# Questions at an Acidic Helix: Reading an Antibody Interface Swap by Swap

## The target and its site

The target is a DUF718 domain-containing protein from Alphaproteobacteria, possibly one domain of a longer chain.

Target sequence: MAGFISTVRFLVKEECVDEFIRMHNSPDGINQKGIGIKQYMTQTGDRTFTWIGLFESEDQIAGLRPHLVGELDKIRDLLDEISSEVGLTDPASGPVIWTS

The site is mostly helical. Glu14, Glu15, Cys16, Asp18, Glu19, Ile21, Arg22, Asn25, Asp77 and Leu78 lie in helices, Gln43 in a strand, and Thr44, Gly45, Asp46 and Arg47 in a loop. It is rich in acid, with a few basic and greasy spots.

The binder is an antibody Fv, one heavy and one light variable domain. Residues are numbered sequentially along each chain.

Starting design: VH: QVQLVESGPGLVQPSQSLSITCTVSGFELTKHLIHWVRQSPGKGLEWLGVIFAAGSTDYNAAFISRLSITKDNSKSQVFFKMNSLQPNDTAVYYCDRGYSRKDKAAYWGQGTLVTVSA VL: DVLMTQSPLSLPVSLGDQASISCRSSQTVPNRLGYYQLEWYLQKPGQSPKLLIYKASNRAYGVPDRFSGSGSGTDFTLKISRVEAEDLGVYYCFQDDPTAFTFGGGTKLEIK

Modelled complex:
């Protein structure tokens, strides 16, 4: 049961959208290793995507952050800056305040 | 203005390697993917693999052990190499720039016939 | 793996007839932002394939309006309202998506 959720928004370069999708769908691709959490990558527009990670606690995400940053490093070259203020990625996270 | 041209050896001996060069013009390889497709005599189209704009590749599982696709963006060339050819690899080999939403079009080369002698 | 099955294998017609060609996928064809990632190609004798339809239902540049594509999920159809001699050849559906690229087996449109 998730007690903490993290999201990251991406803007993918126009020419890299197919490659980004492939990398998240290959057996040897991005985020394919089992690390004890449920993850999602969703497409929200032509070039916009959101990663969602479900964690048991904030301590779990802190322990997994080096791995998660390492996976992100594999796709940095596929990304455009979202804006000068936000940069390449737009993370947001917090404790779960309700679940059904 | 968009053009792809395959250049290959024509005849290959059994167990040898096939190398085909796809030379493109009218678009940048850094902006588009390139598919490789073959068609055996009297048969349908068979997807072999792709090289993406940023340079990663994906292959048909039946060919992954013997197929390599690379490119040189500065020369506008894509290179297809397949090892261990047998007579049933005789086919017309195509490179194509798949559908792109930028221009709503797809472009294919004329194909190059590769015959593997018995 | 995704298998794309076309029917019929051969479709004999008279000029002026309507033709209908089916493409069925073993798995749901990806739908991205409301668009199925499926194309139709025509290969005329001695020629390279040429794109007719993209995203299941959109005609490519220069394709006559007698060609139409439809379908959803696993079942897709190409229709030709009045077959002309220039329409003869082999039609292929193609799943054009980075999770799986694959052609259907082809449908030969030929004169009775």

No laboratory affinity measurement stands behind what follows; structures and outcomes alike are computed. The starting design is the first baseline, and a swap is carried forward only if it is predicted to improve on the baseline of the moment.

## CDR-H2, CDR-L1 and CDR-L3: aromatic, leucine and proline

What does a larger aromatic do in CDR-H2, as heavy p.Phe52Trp?

Prediction: this swap is expected to reduce affinity sharply, so the baseline stays. Heavy Phe52 lies against the target's Asp18, Glu19 and Arg22. With Trp52 the model settles on no reliable placement, so no new contacts can be read. Perhaps the bulkier ring fits this spot poorly.

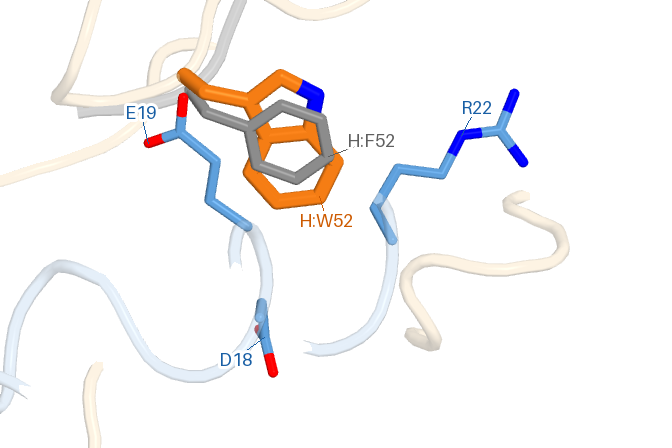
Close-up of heavy p.Phe52Trp near the target's Asp18, Glu19 and Arg22, with the old side chain gray, the new one orange and the target's residues blue. The close-ups each come from a single predicted structure, whose polar contacts are dashed; only those that persist from model to model count as bonds in the text.

Can CDR-L1 accept a proline, light p.Leu33Pro?

Prediction: affinity is expected to fall sharply, and the baseline is kept. Light Leu33 rests against the target's Gln43 and Gly45. The modelled position of Pro33 cannot be trusted, so its contacts stay unknown. Proline is smaller than leucine and stiffens the backbone; either could plausibly hurt.

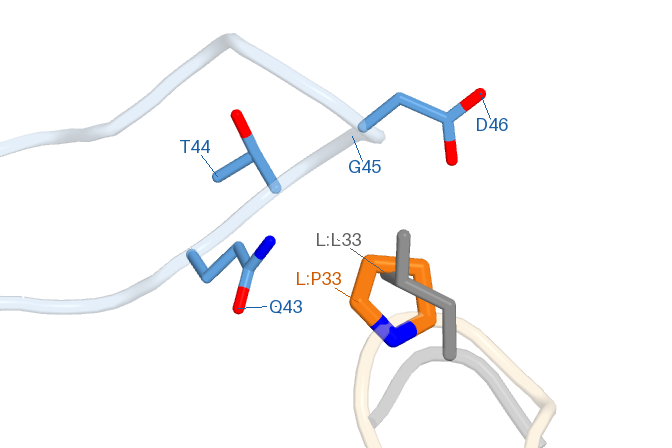
Close-up of light p.Leu33Pro near the target's Gln43, Thr44, Gly45 and Asp46.

In CDR-L3, what if a proline becomes a small polar residue, light p.Pro98Thr?

Prediction: a large loss; the swap is expected to reduce affinity, and it is dropped. Light Pro98 sits against the target's Asp18, Ile21 and Arg22. No dependable pose emerges for Thr98. One inference is that the site misses proline's rigid, nonpolar surface.

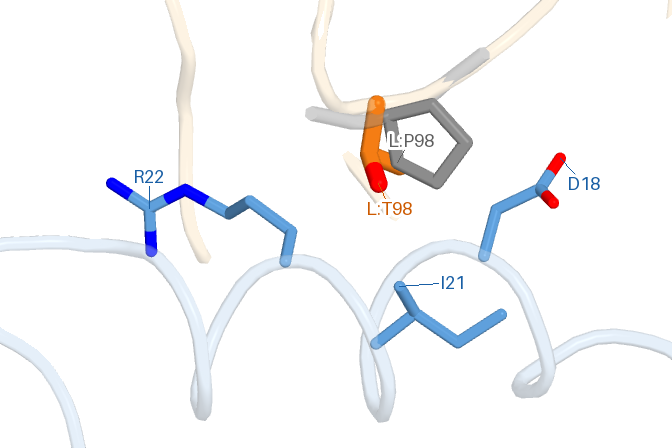
Close-up of light p.Pro98Thr near the target's Asp18, Ile21 and Arg22.

Would a long, positive side chain do better there, as light p.Pro98Lys?

Prediction: no, this too is expected to reduce affinity greatly, and the baseline stands. The same proline contacts are at stake, and again the model gives no trustworthy arrangement. Lysine might have been drawn to Asp18, but it also brings positive charge near Arg22. The loss of a rigid, nonpolar residue remains a possible reason for both results.

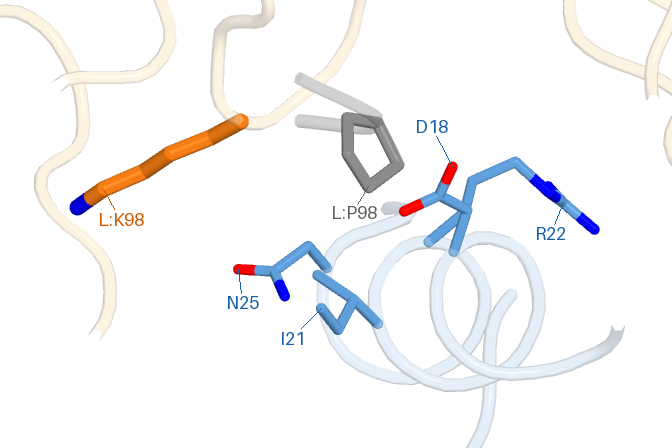
Close-up of light p.Pro98Lys, laid onto the earlier design's pose, near the target's Asp18, Ile21, Arg22 and Asn25.

## CDR-H2, CDR-H3 and CDR-H1: charged positions

Does CDR-H2 need its acid beside a target arginine? Consider heavy p.Asp58Ser.

Prediction: the swap is expected to leave affinity about unchanged, so it is not adopted. Heavy Asp58 lies against the target's Arg22, and Ser58 keeps only a marginal contact with it. Asp58 forms no salt bridge in this baseline, which may be why its charge is not missed.

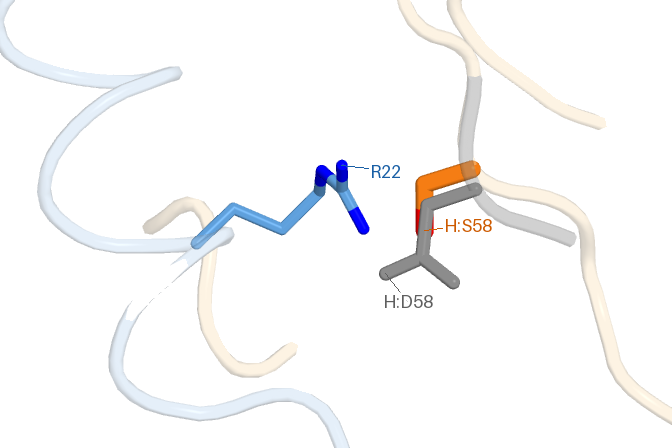
Close-up of heavy p.Asp58Ser near the target's Arg22.

What if CDR-H3 gives up an arginine, heavy p.Arg101Asn?

Prediction: little change in affinity is expected, and the baseline remains. That is surprising, because heavy Arg101 forms salt bridges with the target's Glu14 and Asp46 and also lies against Asp46, while Asn101 holds no lasting contact. The contacts alone do not explain why so much can be lost at so little predicted cost.

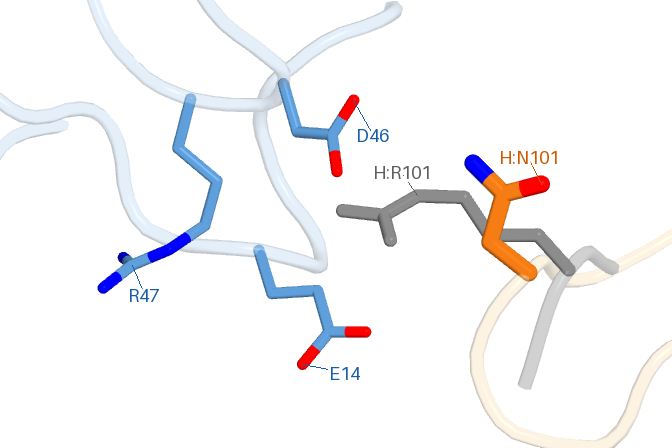
Close-up of heavy p.Arg101Asn near the target's Glu14, Asp46 and Arg47.

Can a greasy CDR-H1 residue be traded for a charged one, heavy p.Leu33Lys?

Prediction: yes, the swap is expected to enhance affinity, and it becomes part of the new baseline. Heavy Leu33 has only a glancing contact with the target's Asp18; Lys33 forms a salt bridge with it. The likely reason is simple: a positive side chain suits an acidic neighbor better than a nonpolar one.

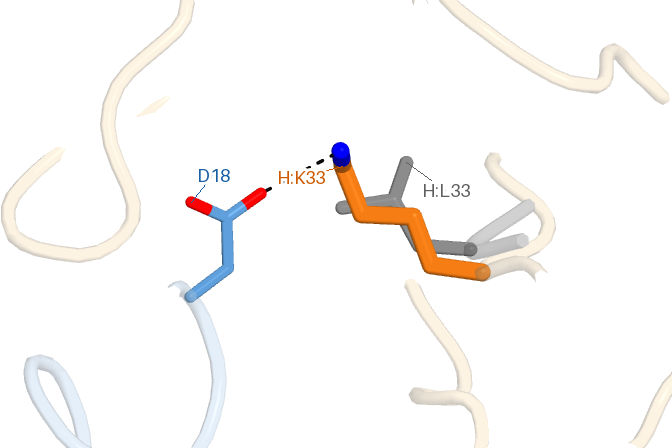
Close-up of heavy p.Leu33Lys near the target's Asp18.

## CDR-L1, CDR-H1 and CDR-H2: size and charge

With heavy Lys33 in place, how much of light Leu33 is needed? Trim it first to alanine, light p.Leu33Ala.

Prediction: the variant is expected to reduce affinity, and the baseline holds. Ala33 still meets the target's Gly45 but loses Gln43. Light Arg32 now lies against Gln43, yet this does not rescue the prediction. The shorter side chain probably fills the space less well.

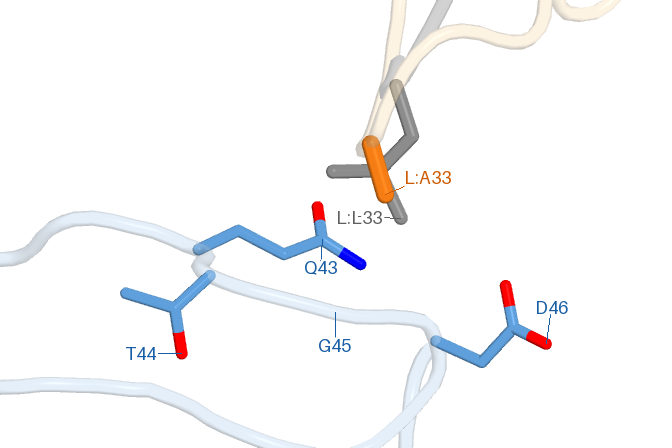
Close-up of light p.Leu33Ala near the target's Gln43, Thr44, Gly45 and Asp46.

And if the side chain is removed altogether, light p.Leu33Gly?

Prediction: affinity is expected to drop sharply, and the swap is discarded. Gly33 only grazes the target's Gly45. Elsewhere, heavy Arg101 gains contact with Glu14 and light Arg32 with Gln43, while light Asp96 comes near the target's Asp18, two negative charges together. The larger loss than with alanine fits the idea that side-chain bulk matters here.

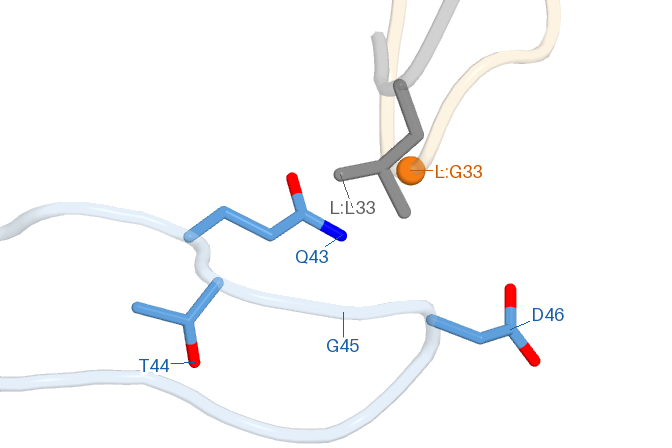
Close-up of light p.Leu33Gly near the target's Gln43, Thr44, Gly45 and Asp46.

If one lysine helps CDR-H1, does another, heavy p.Thr30Lys?

Prediction: affinity is expected to stay about the same, so the baseline does not change. Heavy Thr30 is at the fringe of the target's Glu15, and Lys30 is no closer. Meanwhile, neighboring heavy Lys31 loses its salt bridge with Glu15. The added charge seems to find no partner of its own.

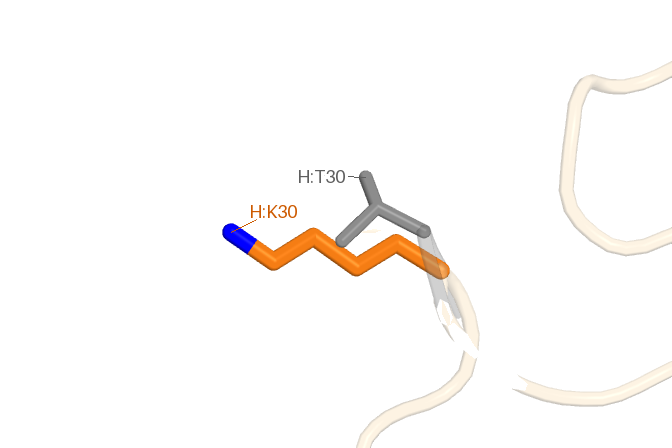
Close-up of heavy p.Thr30Lys, with no target residue close enough to be drawn.

Does heavy p.Phe52Trp fare differently now that Lys33 is present?

Prediction: it is still expected to reduce affinity, though less severely than before, and Phe52 stays. This time the pose is readable. Trp52 touches the same Asp18, Glu19 and Arg22, and heavy Asp58 gains a salt bridge with Arg22. But heavy Ser56 loses its backbone hydrogen bond to Glu19 and its packing there. The larger ring may disturb its neighbors.

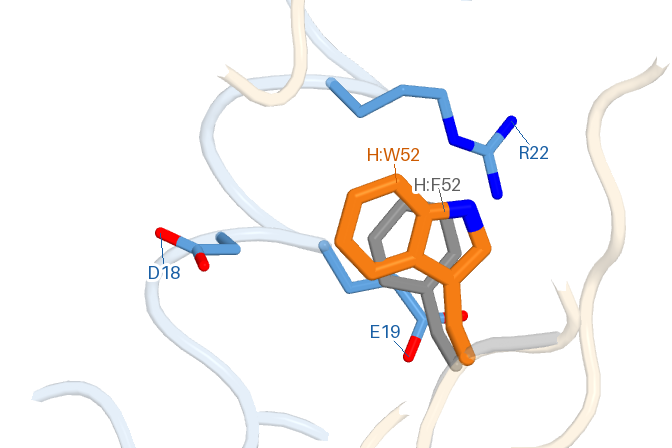
Close-up of heavy p.Phe52Trp near the target's Asp18, Glu19 and Arg22, in the design carrying heavy Lys33.

Could light position 33 use a long, charged side chain, light p.Leu33Arg?

Prediction: this is expected to reduce affinity, and leucine is retained. On paper Arg33 looks richer: it keeps Gln43 and Gly45, hydrogen-bonds to the backbone of Thr44 and forms a salt bridge with Asp46. The contacts do not explain the loss, a reminder that more contacts need not mean a better prediction.

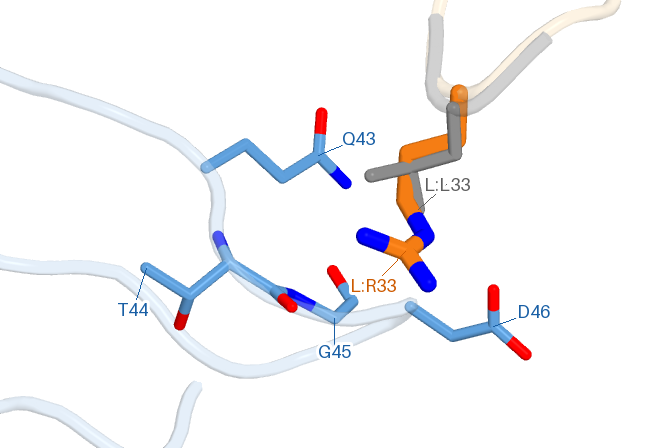
Close-up of light p.Leu33Arg near the target's Gln43, Thr44, Gly45 and Asp46.

## CDR-H2 and CDR-H3: the helix and its acids

What if a tiny CDR-H2 residue becomes a long, positive one, heavy p.Ala54Arg?

Prediction: the swap is expected to enhance affinity, and it joins Lys33 in the baseline. Ala54 offers a backbone hydrogen bond to the target's Glu19. Arg54 gives that up but forms a salt bridge with Glu19 and packs against Cys16, Glu19 and Leu78. Light Leu33 also gains Asp46, while heavy Phe52 and Ser56 lose some contact with Glu19. Arginine's reach and charge plausibly outweigh those losses.

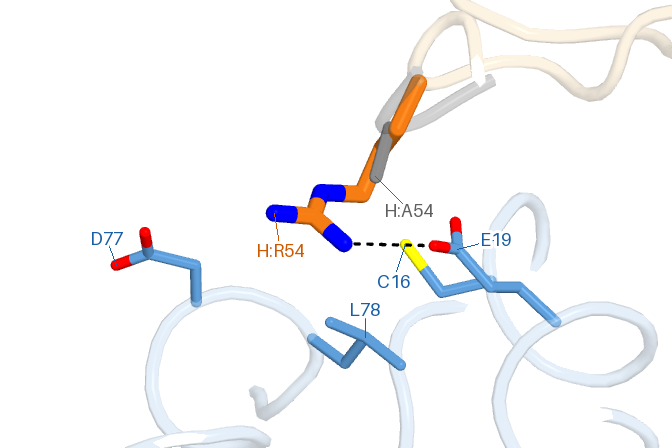
Close-up of heavy p.Ala54Arg near the target's Cys16, Glu19, Asp77 and Leu78.

With Arg54 next door, is there now room for heavy p.Phe52Trp?

Prediction: the swap is again expected to reduce affinity, and the baseline keeps Phe52. Trp52 adds Glu19 to the Asp18 and Arg22 that Phe52 touches, and heavy Thr57 gains a backbone hydrogen bond to Arg22. In exchange, heavy Ala53 loses Glu15, Arg54 loses Cys16, and Ser56 loses its hydrogen bond to Glu19. Once more, the ring's extra size may unsettle the residues around it.

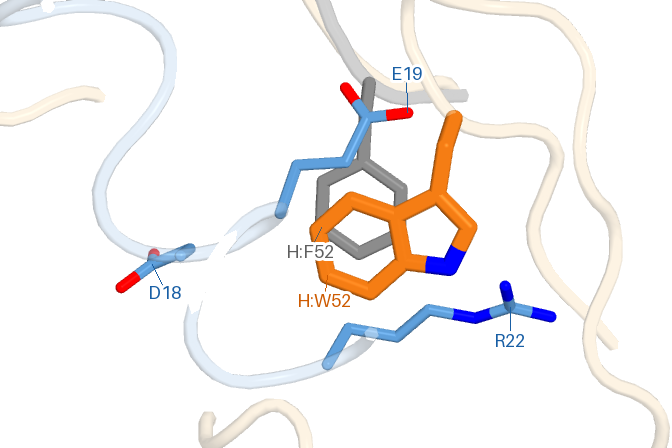
Close-up of heavy p.Phe52Trp near the target's Asp18, Glu19 and Arg22, in the design carrying heavy Lys33 and Arg54.

How does CDR-H3 respond to a reversed charge, heavy p.Lys102Asp?

Prediction: affinity is expected to fall, and Lys102 remains. Heavy Lys102 lies against the target's Glu14; Asp102 puts a second negative charge near it. Heavy Arg54 also loses its packing against Glu19. Repulsion between the two acids is the likely reason.

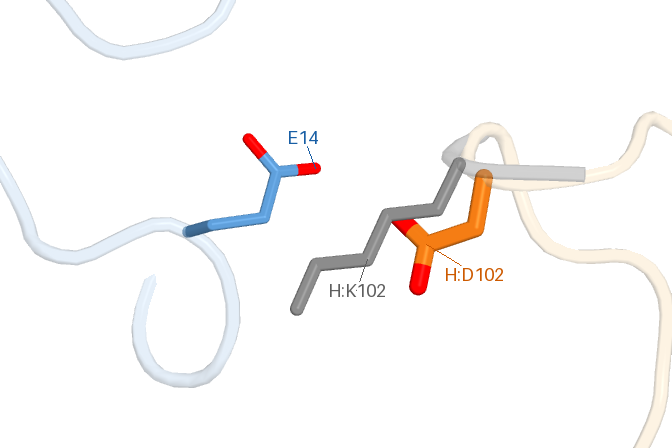
Close-up of heavy p.Lys102Asp near the target's Glu14.

Asparagine at heavy position 101 made little difference earlier. What about a greasy residue, heavy p.Arg101Ile?

Prediction: this variant is expected to reduce affinity, so Arg101 stays. Ile101 merely brushes Glu14, and the salt bridges with Glu14 and Asp46 are gone, although so is the crowding of Arg101 with the target's positive Arg47. Asparagine lost the same bridges without a predicted penalty, but in a different baseline, so the cause stays open.

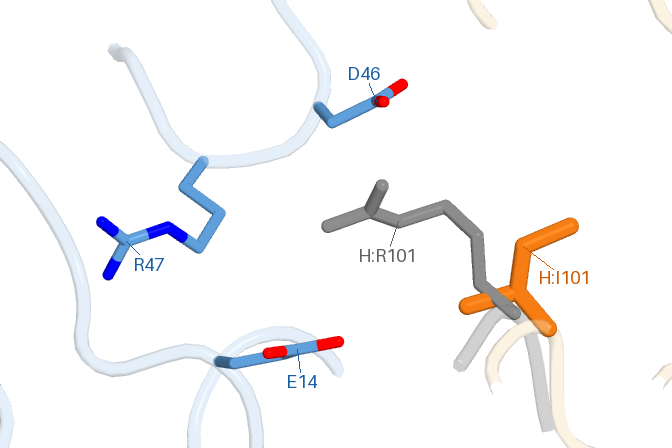
Close-up of heavy p.Arg101Ile near the target's Glu14, Asp46 and Arg47.

## The whole interface

The overall best is the baseline carrying two swaps, heavy p.Leu33Lys and heavy p.Ala54Arg. It is predicted to bind far better than the starting design, with moderate confidence in its modelled interface.

Final design: VH: QVQLVESGPGLVQPSQSLSITCTVSGFELTKHKIHWVRQSPGKGLEWLGVIFARGSTDYNAAFISRLSITKDNSKSQVFFKMNSLQPNDTAVYYCDRGYSRKDKAAYWGQGTLVTVSA VL: DVLMTQSPLSLPVSLGDQASISCRSSQTVPNRLGYYQLEWYLQKPGQSPKLLIYKASNRAYGVPDRFSGSGSGTDFTLKISRVEAEDLGVYYCFQDDPTAFTFGGGTKLEIK

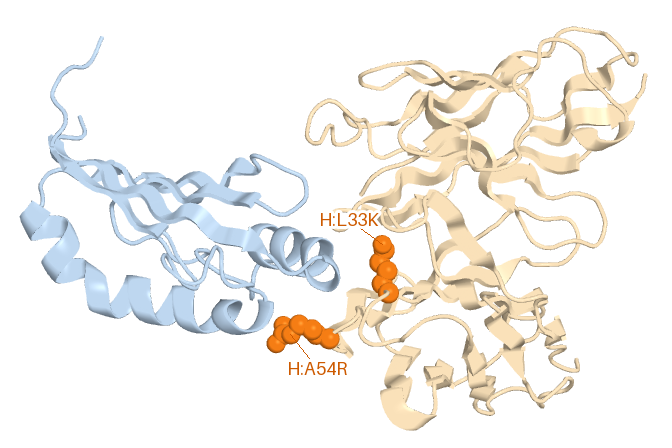
The whole final complex, with the target pale blue, the binder pale orange and the side chains that differ from the start, heavy Lys33 and Arg54, as orange spheres.

## What this target wants from a binder

The predictions favor positive side chains on the heavy chain, placed where they can reach the target's acids: Lys33 at Asp18, Arg54 at Glu19 and Lys102 near Glu14. Arg54 also gains from its length, reaching Cys16 and Leu78. Charge must find a partner, though: Lys30 adds nothing, and Arg33 on the light chain is predicted to hurt despite its new bonds.

Heavy position 52 favors phenylalanine over tryptophan in all three baselines tried. Light position 33 favors leucine, a mid-sized greasy residue; alanine, glycine, proline and arginine all do worse. Light position 98 favors proline over threonine or lysine.

Some positions leave room or doubt. Heavy Asp58 tolerates serine. Heavy Arg101 tolerates asparagine in the starting design but not isoleucine in the later one, so keeping arginine is the cautious choice. Heavy Lys31 and light Arg32 and Thr99 also touch the target, but no swap tests them.

What to avoid, on these predictions, is negative charge beside Glu14, extra bulk at heavy 52, and lost bulk at light 33.